# Substitutions in a minibinder against a Castellaniella DUF3293 protein

The target is a DUF3293 domain-containing protein from Castellaniella.

Target sequence: MDDADIPLRQAYLDADYTVLANPPFTLRIGETSAELIRLYARLNCERCIYLSACNPRSRILRPAANARRTRALTAALARGGWNPIAGEGRDPRGRWPAEQSLLVPGLRIPEALALARRFGQNAFVAADHHGIPELVWVPRPGAGMHT

Starting binder sequence: MDEEFEKAVEEFSKFLENLSEFDDPDDIVKAFDSLVKKHGLNDEQLYEVLKYIVKFYGDELIGNMDELLEVLSKKKDEESKRYYRILSEALKSE

Predicted structure:
């Protein structure tokens, strides 16, 4: 990640990554989540990914478009055998609208990178068995579209 | 690639680029169907247009194709099921 991305990266680092479980809980980058560790035990898994299909490249889309994109991501995950839990990414300072998101127990980073690229996402959150969420930045190959 | 194929690729790419402008999924299906009919595409030709877009356009446009696939998956008419199968096959060429 280069210097041009620093303000965007800080927004991701400051965000609340809410998991709409029962009861709901919030993930924060760098902070151990006891709730996440308990989820791992219940689901017998050791990792998860938290990602969105909304607002590709941080461009705000209308709600109907973001809903279709969220359903498309959910369907892609289901075809791969993954069972996502609903979530919502929030800016605690209100600088951007809340985004539909998905927590995906068991999903690995290479698979998450592929999905994030397909849906135009700048970053996603990964956590291993320690339950400490980390930001994973999605590399962009080039500025121009090939043709 | 002939001029008619290039025109179809261009119009389908523009449709996909503007997918977020639709609120009603039925309007998405209608617009897609209208493009297929406007260009007189049979199943093989539609597949080749979509496959070309998959091969030569950026990841974001491929994600818009995933969005279209989801919209088609909710339709029960036989034409939408045909489009779903063709689009699904074109996306597998990645």
């Amino acid at each position: 990640m280069d210097d041009a991305d620093i303000p965007l990266r800080q927004a991701y680092l400051d965000a609340d990554y809410t998991v709409l479980a029962n009861p709901p809980f919030t993930l924060r980058i760098g902070e151990t989540s006891a709730e996440l560790i308990r989820l791992y035990a219940r689901l017998n898994c050791e990792r998860c990914i938290y990602l969105s299909a909304c607002n590709p490249r941080s461009r705000i889309l209308r709600p109907a478009a973001n809903a279709r994109r969220t359903r498309a991501l959910t369907a892609a995950l289901a075809r791969g055998g993954w069972n996502p839990i609903a979530g919502e990414g929030r800016d605690p300072r209100g600088r951007w609208p809340a985004e539909q998101s998905l927590l995906v127990p068991g999903l690995r980073i290479p698979e998450a990178l592929a999905l994030a690229r397909r849906f135009g996402q700048n970053a996603f959150v990964a956590a291993d068995h320690h339950g400490i969420p980390e930001l994973v930045w999605v590399p962009r190959p080039g500025a121009g579209m090939h043709t | 690639m002939d001029e008619e194929f290039e025109k179809a690729v261009e119009e389908f790419s523009k449709f996909l680029e503007n997918l977020s402008e639709f609120d009603d999924p039925d309007d998405i299906v209608k617009a897609f169907d209208s493009l297929v009919k406007k260009h007189g595409l049979n199943d093989e030709q539609l597949y080749e247009v979509l496959k070309y877009i998959v091969k030569f356009y950026g990841d974001e446009l491929i994600g818009n194709m995933d969005e279209l696939l989801e919209v088609l998956s909710k339709k029960k008419d036989e034409e939408s099921k045909r489009y779903y199968r063709i689009l699904s096959e074109a996306l597998k060429s990645e």

All structures and binding outcomes here come from computed models of the complex, and none is measured.

## 1. Candidate E70F

E70F is flagged for a predicted loss of affinity. In the binder's fourth helix, E70 rests against target R71 and A72 and forms a salt bridge with R71. Phenylalanine keeps both packing contacts but cannot pair with the charge, and binder V71 loses contact with target R68. A polar side chain probably suits this arginine-flanked spot better. The starting design remains the running best.

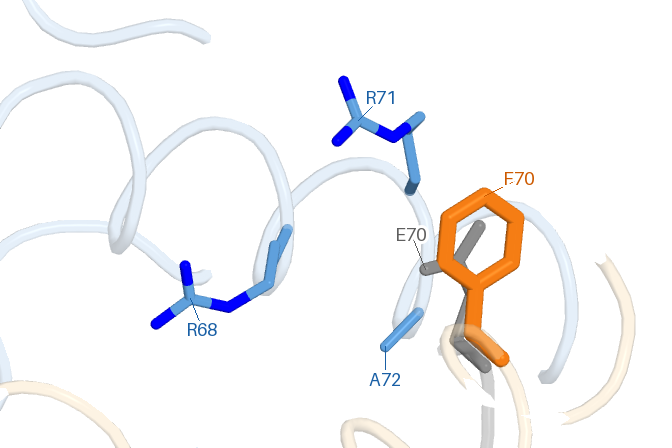
E70F beside target R68, R71 and A72, with the old side chain gray, the new one orange and target residues blue. Dashes in these pictures mark polar contacts in a single prediction; the text follows the consensus of the predictions, so the two can differ.

## 2. Candidate G58Y

Carrying G58Y, the binder is predicted to outperform the running best. G58, in the loop before the fourth helix, only grazes target M145, and tyrosine makes no lasting contact with the target. The contacts do not explain the gain, although replacing glycine might stiffen the loop. G58Y is carried forward.

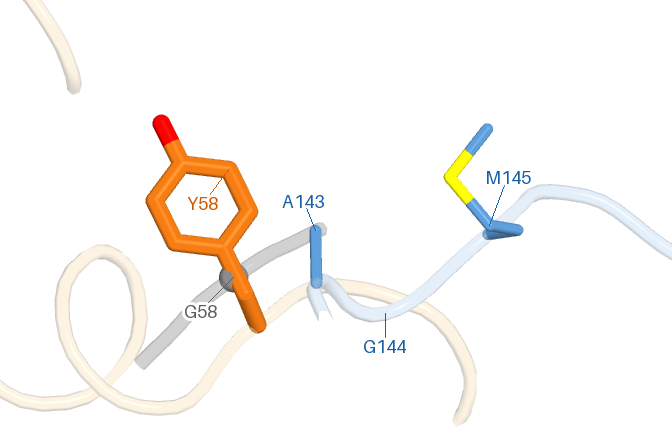
G58Y with target A143, G144 and M145.

## 3. Candidate L19K, D66L

The modelled consequence of L19K and D66L is a large loss in complex formation. Binder L19, in the first helix, hydrogen-bonds through its backbone to target R68, while D66, in the fourth, forms salt bridges with target R79 and R118. The variant cannot be placed reliably on the target, and this candidate alone cannot show which substitution is responsible. The pair is not kept.

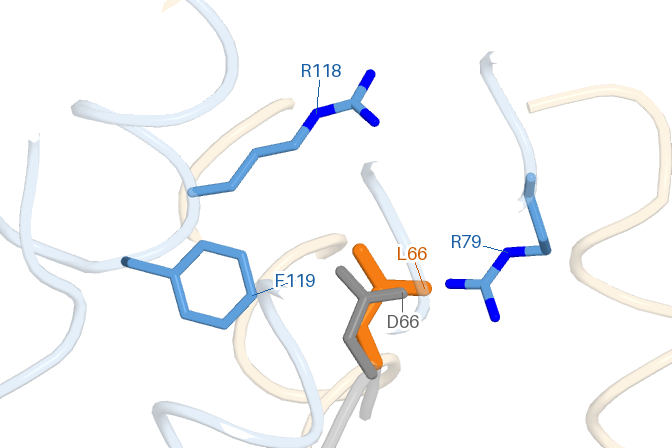
D66L with target R79, R118 and F119.

## 4. Candidate K51A, K74Q

With K51A and K74Q installed, the design is expected to be a superior binder. Position 51, in the third helix, has no consistent target contact as either residue. Binder K74, in the fourth helix, holds a positive charge near target R71, whereas glutamine is neutral and makes no persistent contact. Relief of repulsion is a plausible cause, but neither substitution is tested alone. The gain comes even though binder E70 loses its salt bridge to target R71. Both substitutions join the running best.

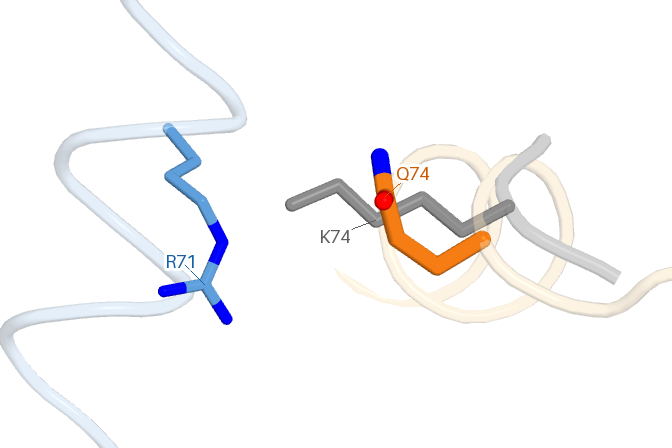
K74Q with target R71.

## 5. Candidate L19Y

L19Y draws a flag for a large predicted affinity loss, and is dropped. The backbone of binder L19 hydrogen-bonds to target R68, but the tyrosine variant has no dependable binding pose. Any residue could supply those backbone atoms, so leucine may matter by holding the end of the first helix in shape. That reading also fits the candidate containing L19K.

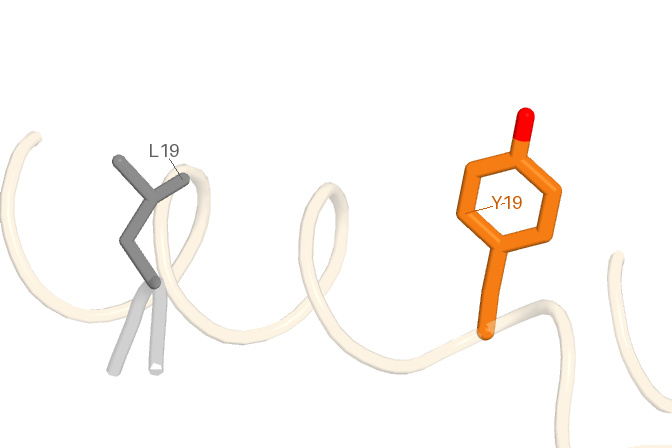
L19Y overlaid on the earlier design's pose, with no target residue near enough to draw.

## 6. Candidate D23F

Assessed with D23F, the binder falls far short of the running best in predicted binding. D23, in the loop after the first helix, lies against target R62 and forms a salt bridge with it. Phenylalanine merely brushes target R62, A64 and R68. The ring apparently gives up a charge pair without finding a surface to bury against, and aspartate is retained.

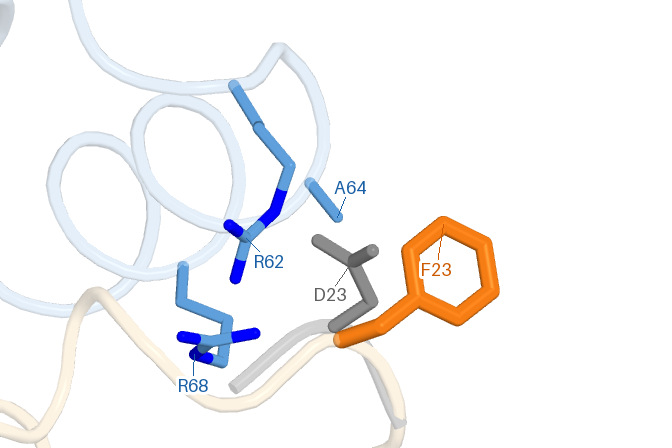
D23F with target R62, A64 and R68.

## 7. Candidate F56Y, E70L

F56Y and E70L together bring a computed loss in binding. Binder F56, in the third helix, skims target M145 and H146, and tyrosine skims only H146. L70 meets target R71 and A72 as glutamate does. Elsewhere, binder D23 gains contact with target A64, and binder V71 leaves target R68. The loss resembles that of E70F but cannot be assigned to either substitution, and neither is kept.

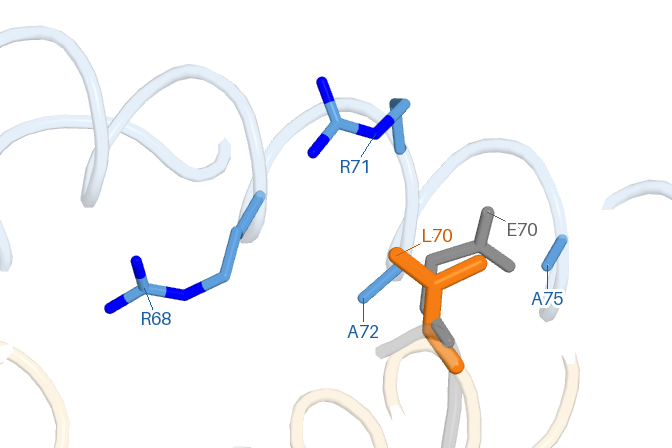
E70L with target R68, R71, A72 and A75.

## 8. Candidate F22L, E67D

Once F22L and E67D are installed, the binder is predicted to be greatly inferior. Binder loop residue 22 keeps its backbone hydrogen bond to target R68. In the fourth helix, E67 lies against target R68 and forms salt bridges with both R68 and R69, while the shorter aspartate keeps only the R68 interactions. Binder D23 again gains target A64, and binder V71 loses target R68. Insufficient reach may explain the result, though F22L could also contribute. The running best is unchanged.

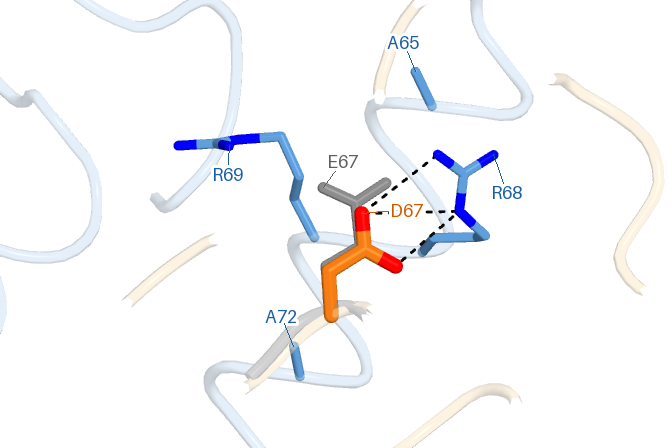
E67D with target A65, R68, R69 and A72.

## 9. Candidate E21Q, N64S

E21Q with N64S is flagged for a steep drop in predicted affinity. Binder E21, in the first helix, makes a backbone hydrogen bond to target R62, and N64, in the fourth, hydrogen-bonds to target R69. The variant yields no trustworthy pose. Glutamine removes a negative charge facing a basic surface, and serine may be too short to reach target R69, but these effects cannot be separated. Both substitutions are set aside.

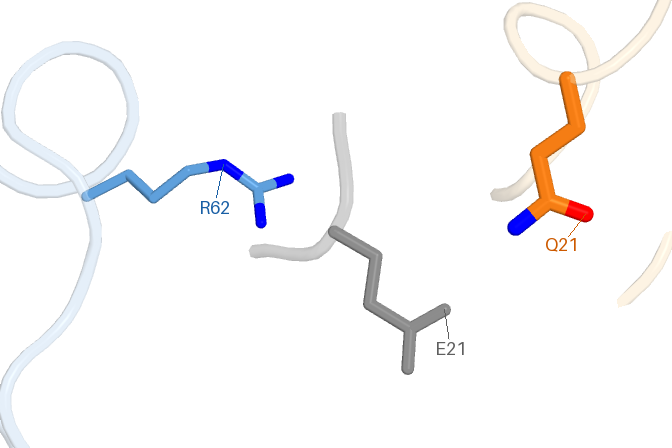
E21Q overlaid on the earlier design's pose, with target R62.

## 10. Candidate D66K, E67I

Evaluated with D66K and E67I, the binder is predicted to underperform the running best by a wide margin. Binder D66 and E67 together pair with target R79, R118, R68 and R69. The variant removes both acids, adds a positive charge and has no reliable pose. A charge mismatch with these arginines is a likely cause, and the pair is not adopted.

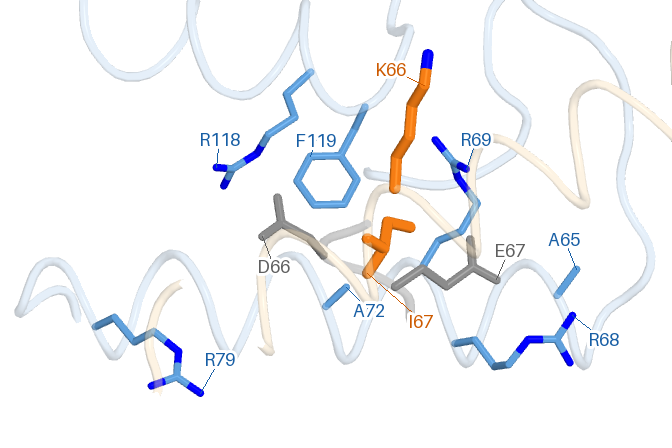
E67I and D66K with target A65, R68, R69, A72, R79, R118 and F119.

## 11. Candidate D66E, E67K

For D66E and E67K, the predicted effect on complex formation is a large loss. Binder position 66 stays acidic, but lysine replaces the glutamate that bridges target R68 and R69, and the binder's placement becomes uncertain. Repulsion at position 67 is the natural suspect, although the longer side chain at 66 is not excluded. Neither substitution is retained.

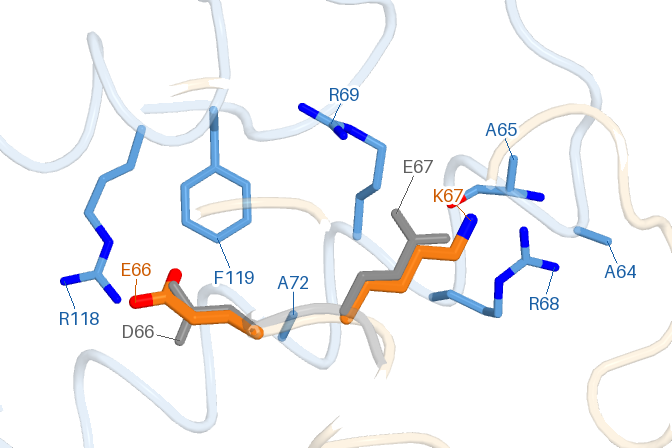
E67K and D66E overlaid on the earlier design's pose, with target A64, A65, R68, R69, A72, R118 and F119.

## 12. Candidate E67Y

With E67Y alone installed, the design is expected to be a far weaker binder. Tyrosine cannot reproduce the glutamate's salt bridges to target R68 and R69, and no convincing pose emerges. Together with the candidates carrying aspartate, isoleucine and lysine here, this suggests that position 67 needs both negative charge and length. E67 stays.

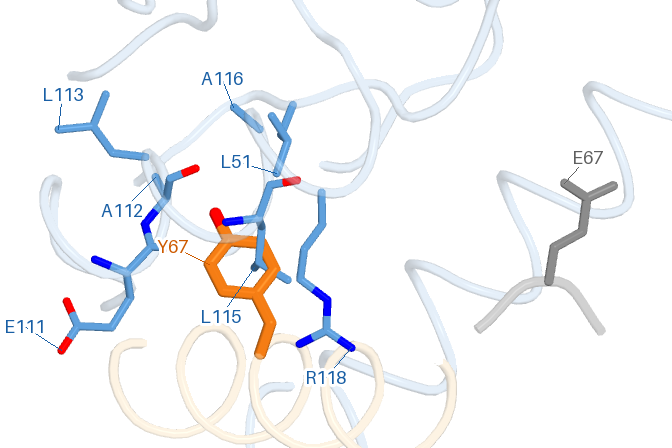
E67Y overlaid on the earlier design's pose, with target residues including L115, A116 and R118.

## 13. Candidate I28W

The flag on I28W is a large predicted loss of affinity. Binder I28, in the second helix, sits against target R68, and the tryptophan variant does not dock reliably. Because target R68 also engages binder L19, F22 and E67, there may be little room for a bulky ring. Isoleucine is retained.

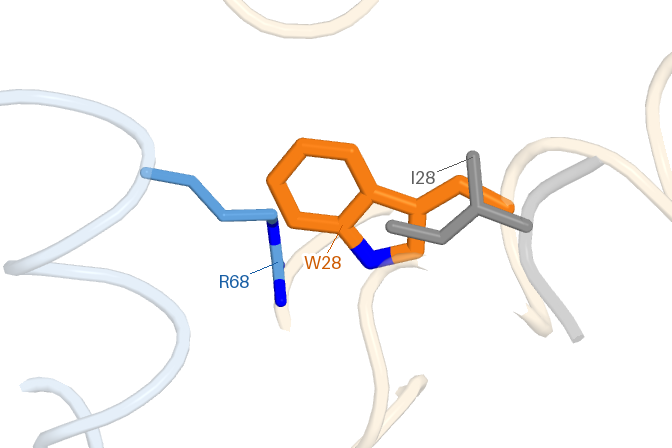
I28W overlaid on the earlier design's pose, with target R68.

## 14. Candidate Y57G, K81R

Assessed with Y57G and K81R, the binder performs about like the running best in the prediction. Binder loop residue Y57 leans on target H146, a contact that glycine gives up. Position 81, in the fifth helix, has no regular target contact before or after, and binder D23 picks up target A64. The H146 contact appears dispensable, unless the changes offset each other. The running best stands.

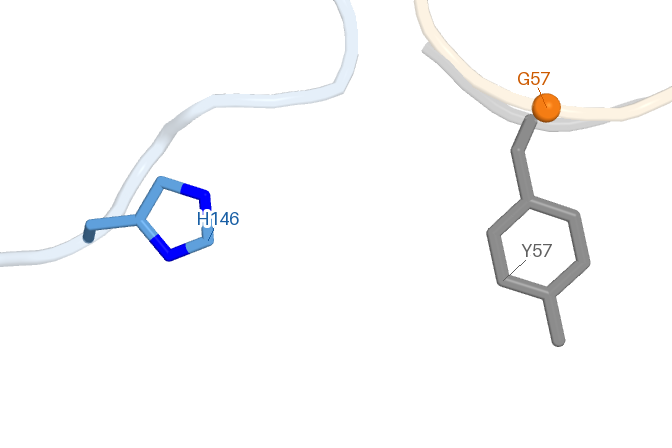
Y57G with target H146.

## 15. Candidate E70I

The computed consequence of E70I is a loss in binding, and it is not kept. Isoleucine preserves the packing against target R71 and A72, but binder D23 no longer packs against target R62. E70 already lacks its salt bridge in the running best, so a broken bridge cannot be the cause. With all three hydrophobic replacements appearing in poorer candidates, glutamate may help through longer-range attraction to the target's arginines.

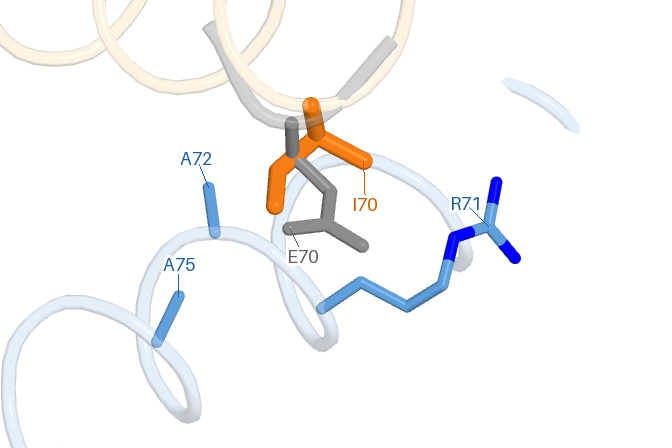
E70I with target R71, A72 and A75.

## 16. Candidate D66L

With D66L installed by itself, the binder is predicted to be superior. Binder position 66 trades its salt bridges to target R79 and R118 for packing against target F119. Binder D23, E60 and I62 gain contacts with target A64, R57 and R118, respectively, while binder V71 loses target R68. Burying leucine against an aromatic ring seems to outweigh the lost charge pairs. The result also points to L19K as the likely liability in candidate 3. D66L is carried forward.

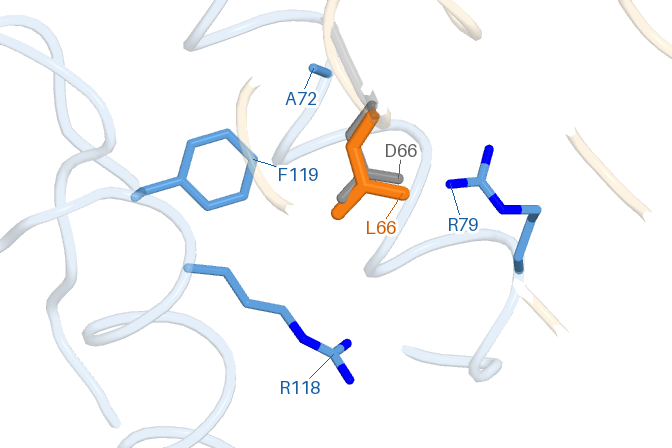
D66L with target A72, R79, R118 and F119.

## Final design and target preferences

The overall best design carries K51A, G58Y, D66L and K74Q. It is predicted to bind far better than the starting design, and its interface is modelled with confidence.

Final binder sequence: MDEEFEKAVEEFSKFLENLSEFDDPDDIVKAFDSLVKKHGLNDEQLYEVLAYIVKFYYDELIGNMLELLEVLSQKKDEESKRYYRILSEALKSE

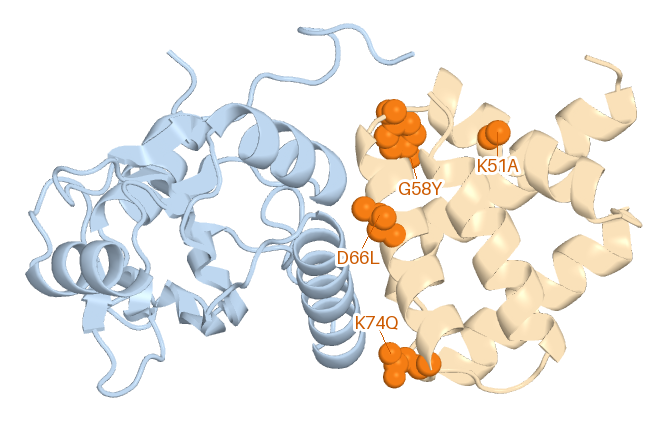
The final complex, with the target pale blue, the binder pale orange and side chains that differ from the start shown as orange spheres.

The predictions favor an acidic binder face against this arginine-rich target. Binder E67 appears to need the charge and reach of glutamate to bridge target R68 and R69, and binder D23 suits target R62 as an acid. Glutamate at binder position 70 is preferred to hydrophobic residues even without a salt bridge. Binder D59 and E60 pair with target R117 and R57, though neither is varied.

Around target R68, the models favor keeping binder L19 and the compact I28, alongside the backbone hydrogen bond from F22. Further hydrogen bonds link binder E21, G63 and N64 to target R62, R118 and R69, but their individual contributions are untested. Hydrophobic packing is favored at binder position 66, where leucine meets target F119. Tyrosine at 58 is also favored, for reasons the contacts do not reveal.

The predictions argue against aromatic replacements at binder positions 19, 23, 28, 67 and 70. More tentatively, since the evidence comes from paired substitutions, they disfavor lysine near the target's arginines, as at binder positions 67 and 74.